User: The target is a rhodanese domain-containing protein from Alphaproteobacteria.

Target sequence: MAEMLTLAALAAHPERFHLIDVRDAEDYAAAHVTGAVHIPLADLEARRVDIPPGKTPVTICGKGGGRSAEGAGMLRKHDHPDALWLEGGTTGWLAQNP

Starting nanobody sequence: QVQLVESGGGLVQAGGSLRLSCAASGFTSSIIEMGWYRQAPGKQRELVAAITSNGLTAYADFVKGRFTISRGNAKNTVYLQMNSLSVEDTAVYYCATLAHPGPGVPLREYWGQGTQVTVSS

Modelled complex:
């Protein structure tokens, strides 16, 4: 499955998604999608209990795929079968939503 | 029962056009986004185009203005108009939805069976 959330869908329905930036702390601190919480990929499995129910978790990395796809896949195997990763990542979103 | 039915695939000469259709049924709650993905042999499935419930569109970079996604008059129907086709567009094209299929059902991706598009030189 693609497991990807498009930038258009996030822009259209922001209230439905819980955004999780899985990059390193430096990258997150420098710039991130507004409203994204920070859980580095290495911590995501252990901290999946911190992800609230009721919204679809969306993992975000720099450019999409890679670490975010890995994170979404791990969440899908456990408690979050609806988890997605964000098309274009932080770079893609900020380019369209400065 | 949720169902997505694709049609419109087939064989076409390079430079030609095809129009794909997708009808989604069995959804009694909201569909957030409908779209088209494709998978060529040996490649990963990739986004082609998508349209949200409020009309926002997304296109992959390789589309370069050649394809247009639109919603049909019938609820939960989308089309992909594919122009200026090249052999690199040869793939199985899948309709997909991001949706709550009914009340209280979690948001999920739903996929059609795929329709083959083959572009000959």
């Amino acid at each position: 499955m693609a497991e990807m959330l498009t930038l258009a869908a996030l822009a259209a329905h922001p209230e439905r998604f819980h955004l999780i930036d899985v990059r390193d702390a430096e990258d997150y601190a420098a710039a991130h999608v507004t409203g994204a919480v920070h859980i580095p990929l290495a911590d995501l499995e252990a901290r999946r209990v911190d992800i609230p129910p009721g919204k679809t978790p969306v993992t975000i990395c720099g450019k999409g795929g890679g670490r975010s796809a890995e994170g979404a896949g791990m969440l899908r195997k456990h408690d979050h079968p609806d988890a997605l990763w964000l098309e274009g990542g932080t770079t893609g979103w900020l380019a369209q939503n400065p | 029962q949720v169902q997505l039915v694709e049609s419109g695939g087939g064989l076409v000469q390079a430079g030609g056009s095809l129009r794909l259709s997708c009808a989604a049924s069995g959804f009694t709650s909201s569909i957030i986004e409908m779209g088209w993905y494709r998978q060529a042999p040996g490649k990963q499935r990739e986004l082609v185009a998508a349209i949200t419930s409020n009309g926002l569109t997304a296109y992959a970079d390789f589309v370069k203005g050649r394809f247009t996604i639109s919603r049909g008059n019938a609820k939960n129907t989308v089309y992909l108009q594919m122009n200026s086709l090249s052999v690199e567009d040869t793939a199985v094209y899948y309709c997909a939805t991001l949706a709550h299929p009914g009340p209280g059902v979690p948001l999920r991706e739903y996929w059609g069976q795929g329709t083959q598009v083959t572009v000959s030189s």

All structures and binding outcomes here are predictions, with no measurements behind them.

Is a binder with arginine in place of Glu33 and valine in place of Ala50 predicted to improve on the starting reference?

Expert: No, it is predicted to be a large step backward. In the reference, Glu33 in CDR1 hydrogen-bonds to target Thr6 and rests against target Ala9, while Ala50 in CDR2 grazes that threonine. The variant cannot be placed reliably. Crowding around target Thr6 is plausible, but neither swap can be singled out.

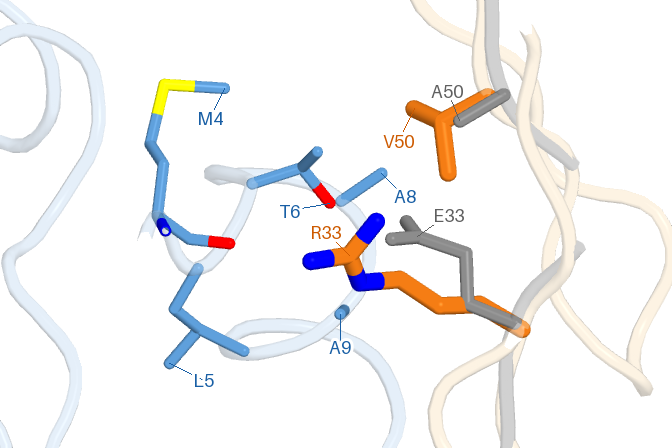
Arginine and valine at binder positions 33 and 50 are overlaid on the reference pose near target Thr6 and Ala9, with old side chains gray, new ones orange and target residues blue. In every panel, a dashed line is a polar contact in that particular model; the discussion ignores those that don't recur across predictions.

User: Evaluate threonine in place of Glu33 with isoleucine in place of Leu107.

Expert: This variant probably underperforms the reference by far. Glu33 bonds to target Thr6, and Leu107 in CDR3 lies against target Phe17 and Thr56. Both replacements branch close to the backbone and may fit poorly, though no dependable pose emerges to show it.

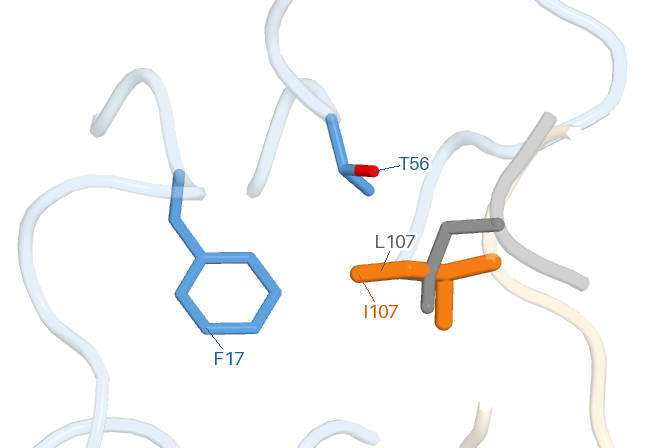
Isoleucine replaces binder Leu107 near target Phe17 and Thr56.

User: What do tyrosines in place of Ser30 and Ile32 do to the strength of the complex?

Expert: They are predicted to weaken it greatly. In CDR1, Ile32 sits against target His13 and Arg16, and Ser30 just reaches that arginine. Two aromatic rings may be too bulky here, but the variant's placement is uncertain.

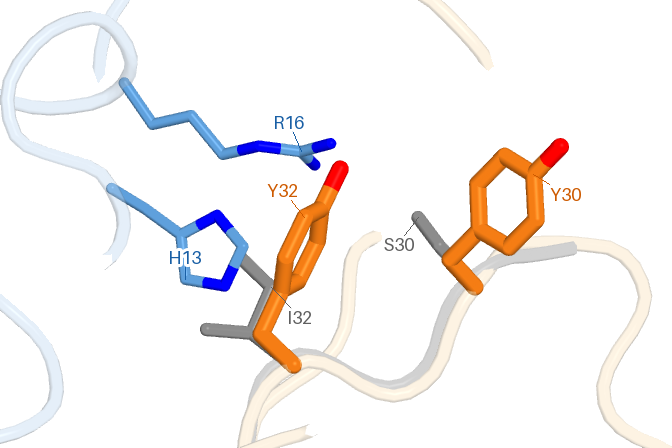
Tyrosines at binder positions 30 and 32 are overlaid on the reference pose beside target His13 and Arg16.

User: Is glutamine in place of Ile32, with methionine in place of Asn54, a predicted improvement?

Expert: No, a large step backward is expected. A polar side chain replaces the hydrophobic one against target His13 and Arg16, while Asn54 in CDR2 has only a marginal contact with target Ala12 to lose. Without a trustworthy pose, the cause stays open.

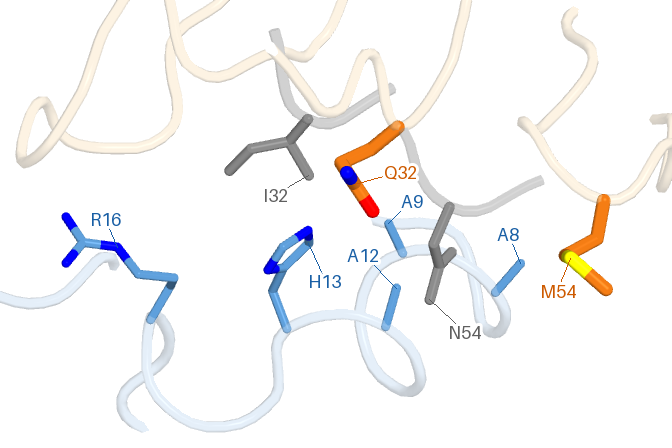
Glutamine and methionine occupy binder positions 32 and 54 near target Ala12, His13 and Arg16.

User: Evaluate how lysine in place of Glu109 affects the binder.

Expert: It probably outperforms the reference, and it is carried forward. Glu109 in CDR3 forms a salt bridge with target Arg76 and a hydrogen bond to the backbone of target Glu3. Lysine instead lies along that glutamate and bonds to the backbone of target Met4.

Nearby, binder Pro106 gains target Lys55 and Thr56, and binder Leu107 shifts its packing from target Thr56 to Arg16. Binder Ile32 and Leu98 lose target Arg16 and Leu84, respectively. Removing a negative charge beside target Glu3 may outweigh the lost salt bridge.

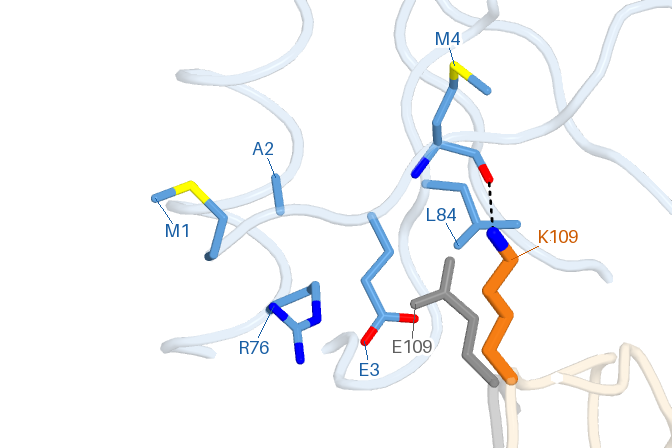
Lysine replaces binder Glu109 among target Glu3, Met4, Arg76 and Leu84.

User: What does tryptophan in place of Leu107 do to the strength of the complex?

Expert: It sharply weakens predicted binding. Leu107 nestles against target Arg16 and Phe17 while its backbone hydrogen-bonds to target Thr56. The variant finds no convincing pose, which suggests that this spot cannot hold a double ring.

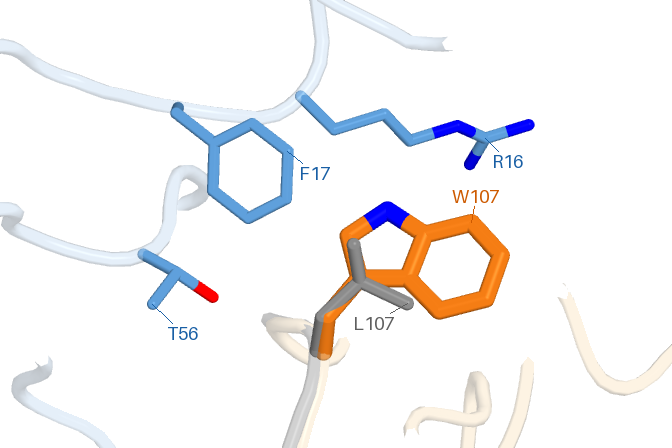
Tryptophan replaces binder Leu107 near target Arg16, Phe17 and Thr56.

User: Is aspartate in place of Ser53, with lysine in place of Asn54, predicted to improve on the reference?

Expert: Yes, it is a predicted improvement, and both CDR2 swaps join Lys109 in the reference. Aspartate keeps serine's hydrogen bond to target His13. Lys54 lies against target Ala12 and bonds to its backbone, where asparagine hardly makes contact, although binder Lys109 loses its packing with target Glu3. Lysine's reach and aspartate's charged acceptor could each help, but their effects cannot be separated.

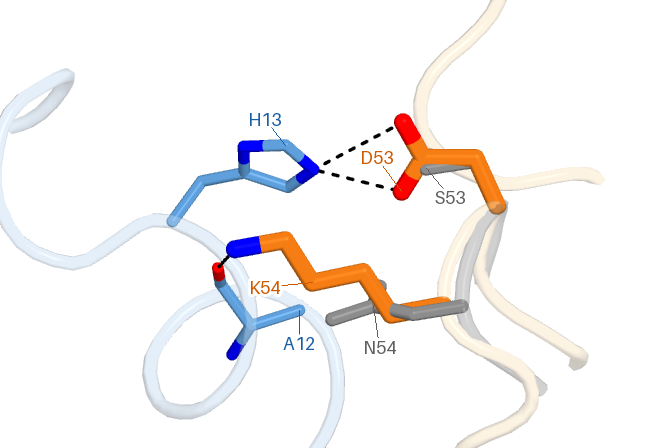
Aspartate and lysine occupy binder positions 53 and 54 beside target Ala12 and His13.

User: Evaluate tyrosine in place of Lys109.

Expert: It probably matches the reference, so lysine stays. Tyrosine preserves the hydrogen bond to the backbone of target Met4 and adds packing against target Glu3 and Leu84. A ring evidently fits the model, but the contacts do not explain why it brings no gain.

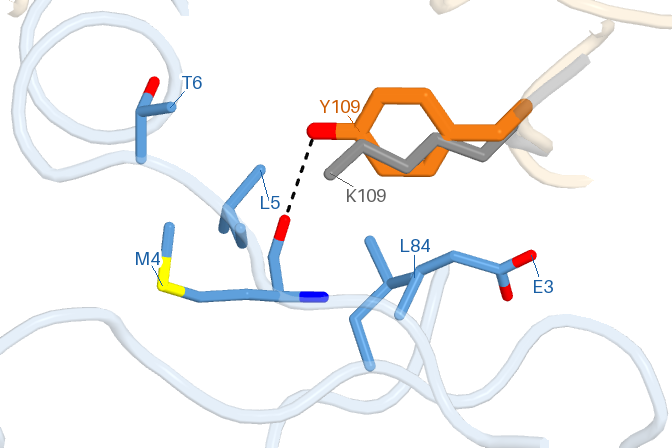
Tyrosine replaces binder Lys109 near target Glu3, Met4 and Leu84.

User: What do proline in place of His100 and phenylalanine in place of Lys109 do to the complex?

Expert: They are predicted to strengthen it, and this variant becomes the reference. In CDR3, proline gives up histidine's hydrogen bond to target Arg16 and only brushes it. Phenylalanine trades the bond to target Met4 for packing against target Glu3 and Leu84, and binder Ala58 now meets target Thr6.

Proline may stiffen the loop while the ring covers nonpolar surface. Since tyrosine packs similarly without a gain, phenylalanine cannot be given sole credit.

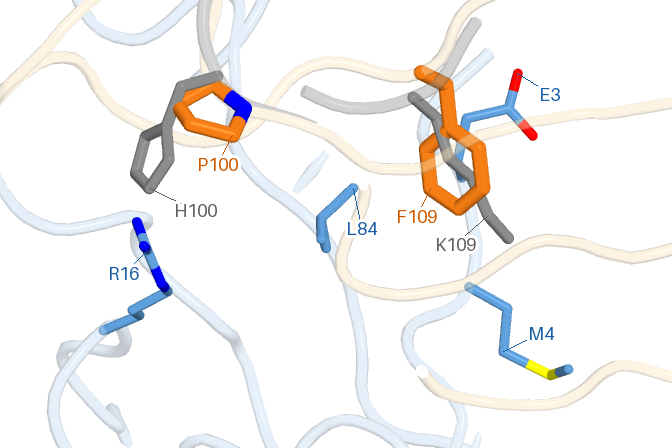
Proline and phenylalanine occupy binder positions 100 and 109 near target Arg16, Glu3 and Leu84.

User: Is isoleucine in place of Thr57, with tyrosine in place of Leu107, a predicted improvement?

Expert: No, it is a predicted step backward. Position 57 in CDR2 only skims target Ala8 either way. Tyrosine retains leucine's contacts and adds a hydrogen bond to target Arg16, so the contacts alone do not account for the decline.

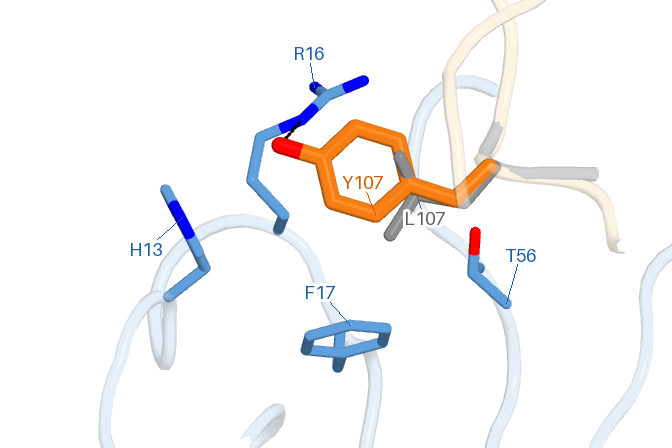
Tyrosine replaces binder Leu107 beside target Arg16, Phe17 and Thr56.

User: Evaluate tryptophan in place of Ile32 with tyrosine in place of Lys54.

Expert: It probably falls far short of the reference. Tryptophan adds target Phe17 to isoleucine's contacts. Tyrosine touches target Ala12 and His13 but lacks lysine's bond to the target backbone, and binder Pro106 loses target Gly54, Lys55 and Thr56. The rings may gain local contact at the cost of seating CDR3.

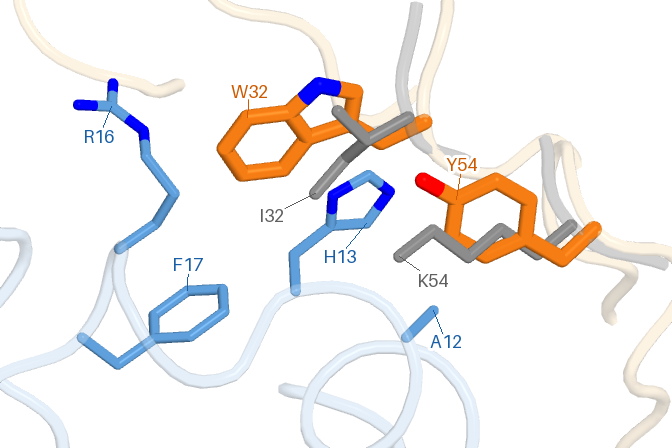
Tryptophan and tyrosine occupy binder positions 32 and 54 near target Ala12, His13, Arg16 and Phe17.

User: What does isoleucine in place of Thr52 do to the strength of the complex?

Expert: It weakens the modelled complex. Thr52 in CDR2 fits against Ala8 and Ala12 on a target helix. Isoleucine contacts target Ala8 and Ala9 instead, binder Leu56 loses target Ala11 and Ala12, and binder Glu33 loses its packing with target Thr6. The larger side chain may prop its neighbours away from the target.

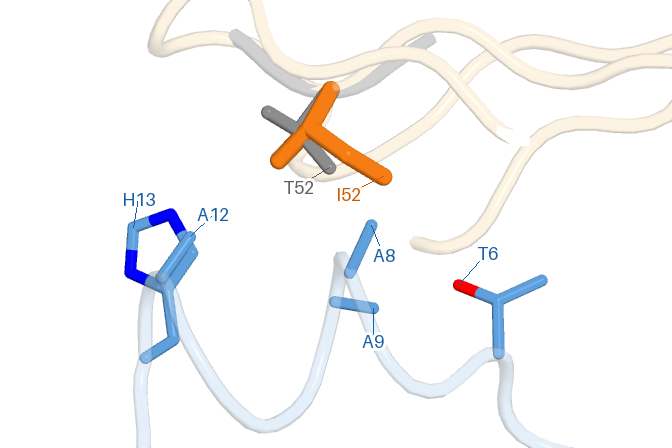
Isoleucine replaces binder Thr52 near target Ala8, Ala9 and Ala12.

User: Is alanine in place of Ile32, with tryptophan in place of Pro100, expected to improve on the reference?

Expert: No, a step backward is expected. Alanine surrenders most of isoleucine's contact with target His13 and Arg16. Tryptophan covers both, plus target Phe17, and binder Leu107 gains packing with target Thr56, but binder Pro106 again comes away from target residues 54 to 56. Moving bulk between the loops seems a poor trade.

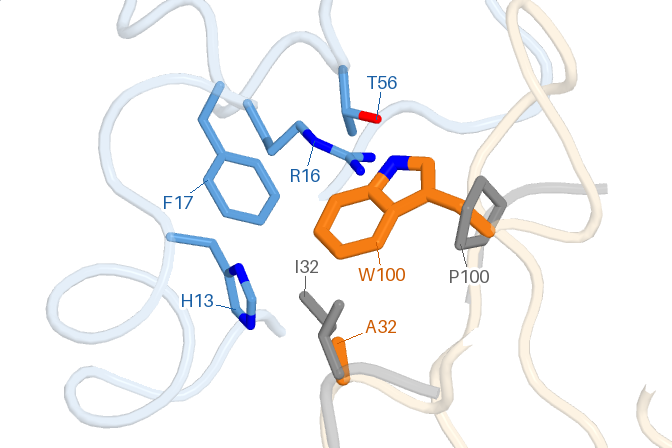
Alanine and tryptophan occupy binder positions 32 and 100 near target His13, Arg16 and Phe17.

User: Evaluate leucine in place of Ala50 with asparagine in place of Phe109.

Expert: It probably underperforms the reference by a wide margin. Leucine presses on target Thr6, while asparagine hydrogen-bonds with target Glu3 and Met4 but leaves target Leu84. Binder Glu33 and Tyr37 gain hydrogen bonds too, yet binder Leu47, Ala58 and Pro106 lose target Met4, Thr6 and Gly54, respectively. The new polar contacts apparently cannot make up for the disturbed packing.

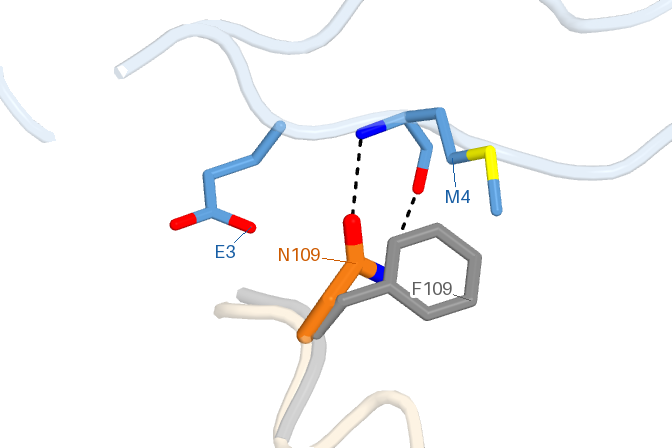
Asparagine replaces binder Phe109 near target Glu3 and Met4, with the old binder overlaid on the new pose.

User: What do arginine in place of Glu33 and phenylalanine in place of Leu107 do to the complex?

Expert: They are predicted to weaken it severely. Glu33's bond to target Thr6 and Leu107's fit against target Arg16 and Phe17 are both at stake, and no reliable pose results. Every variant replacing Glu33 behaves this way, suggesting that it matters, although each carries a second swap.

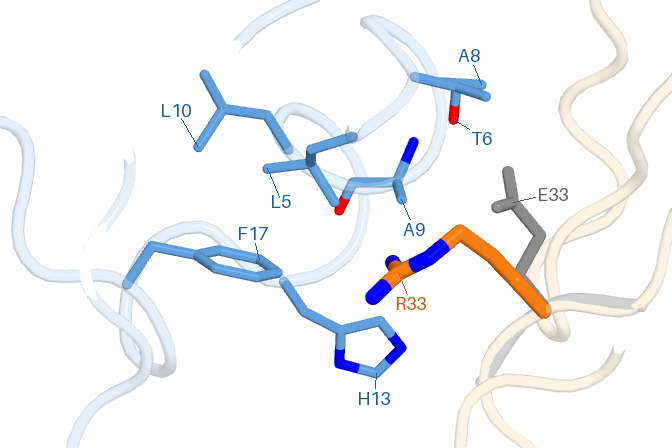
Arginine in place of binder Glu33 is overlaid on the reference pose near target Thr6, Ala9 and His13.

User: Is serine in place of Thr52, with phenylalanine in place of Leu107, a predicted improvement?

Expert: No, the prediction is a large step backward. Lacking threonine's methyl group, serine scarcely reaches target Ala8 and Ala12. Phenylalanine stays against target Arg16 and Phe17, but its backbone bond to target Thr56 is gone. Binder Glu33 gains contact with target Ala9, while binder Ala58 and Pro106 lose packing. Either swap could be responsible.

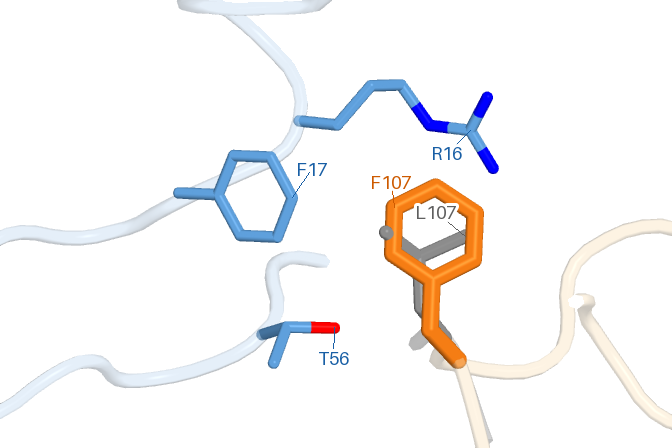
Phenylalanine replaces binder Leu107 near target Arg16, Phe17 and Thr56.

User: Evaluate tryptophan in place of Leu56 with threonine in place of Ala58.

Expert: It probably matches the reference, and neither CDR2 swap is kept. Tryptophan holds leucine's contacts with target Ala11 and Ala12 but drops target Ala8. Threonine meets target Thr6 just as alanine does. There seems to be room here, with little reward for filling it.

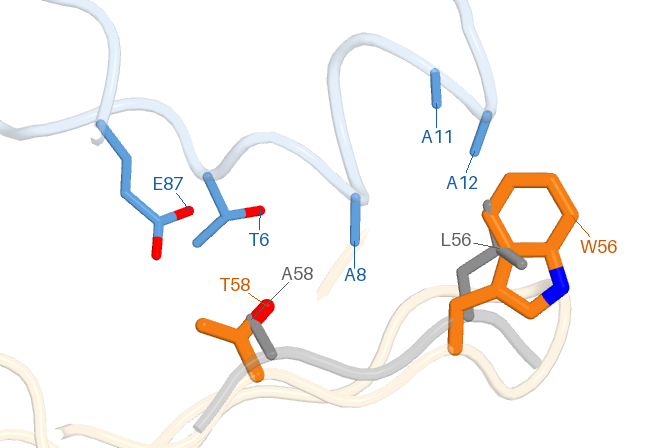
Tryptophan and threonine occupy binder positions 56 and 58 near target Thr6, Ala8, Ala11 and Ala12.

User: What does phenylalanine in place of Leu56 do to the strength of the complex?

Expert: Nothing notable is predicted, so leucine stays. Both side chains cover target Ala8, Ala11 and Ala12. These small alanines probably form a shallow surface that accepts several hydrophobic shapes.

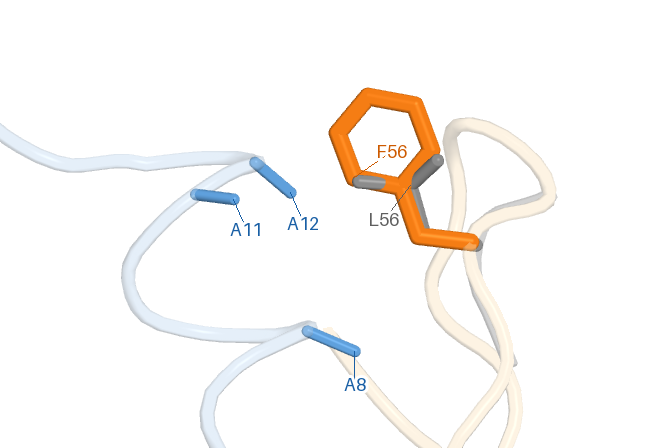
Phenylalanine replaces binder Leu56 beside target Ala8, Ala11 and Ala12.

User: Is isoleucine in place of Leu56, with phenylalanine in place of Leu107, predicted to improve on the reference?

Expert: No, it is a predicted step backward. Isoleucine keeps target Ala8 and Ala12 but loses target Ala11, while phenylalanine reproduces Leu107's contacts, including its backbone bond. The cost could lie in the lost packing or in accommodating the ring.

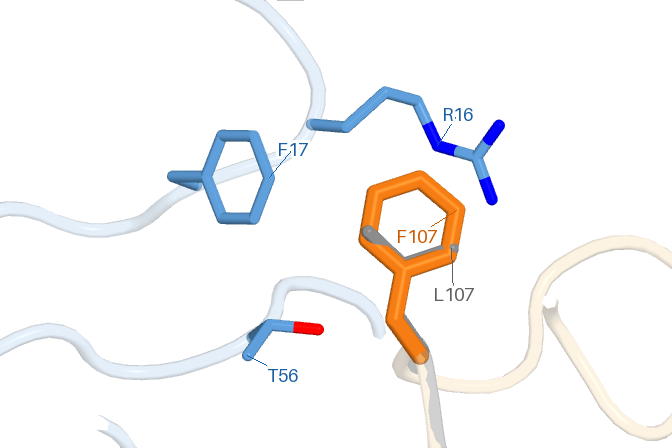
Phenylalanine stands in place of binder Leu107 beside target Arg16, Phe17 and Thr56.

User: Which design is best overall, and what does this target want from a binder?

Expert: The best design carries Asp53, Lys54, Pro100 and Phe109. It is predicted to bind far better than the start, with a confidently modelled interface.

Final sequence: QVQLVESGGGLVQAGGSLRLSCAASGFTSSIIEMGWYRQAPGKQRELVAAITDKGLTAYADFVKGRFTISRGNAKNTVYLQMNSLSVEDTAVYYCATLAPPGPGVPLRFYWGQGTQVTVSS

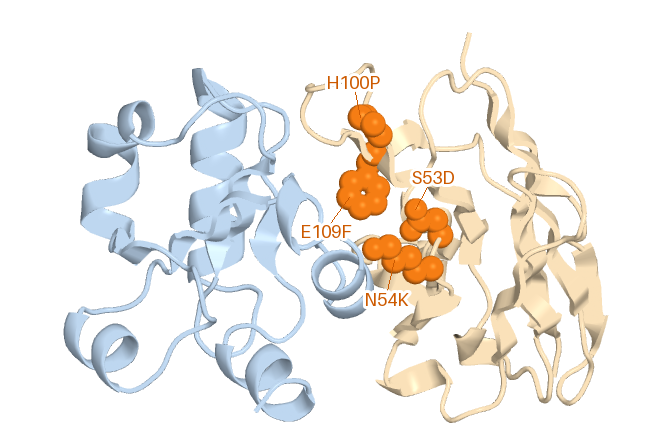
The whole final complex shows the target in pale blue, the binder in pale orange and the side chains that differ from the start as orange spheres.

In CDR1, the predictions favor a medium-sized hydrophobic residue, Ile32, against target His13 and Arg16, and a hydrogen-bond acceptor, Glu33, at target Thr6. In CDR2, they favor compact Thr52 against the target's helical alanines, with Asp53 and Lys54 together bonding to target His13 and the backbone of target Ala12. Binder position 56 accepts leucine or an aromatic ring.

In CDR3, they favor Pro106 seated on target residues 54 to 56, Leu107 against target Arg16 and Phe17, and the pairing of Pro100 with Phe109, whose ring covers target Glu3 and Leu84.

They argue against glutamate at binder position 109, isoleucine at 52 and tryptophan at 107. Other replacements of Leu107, changes to Ile32 or Glu33, and larger residues at 50 also fare poorly, though that evidence comes from paired swaps. Overall, the predictions favor preserving the fit of all three loops over adding bulk or hydrogen bonds at any one spot.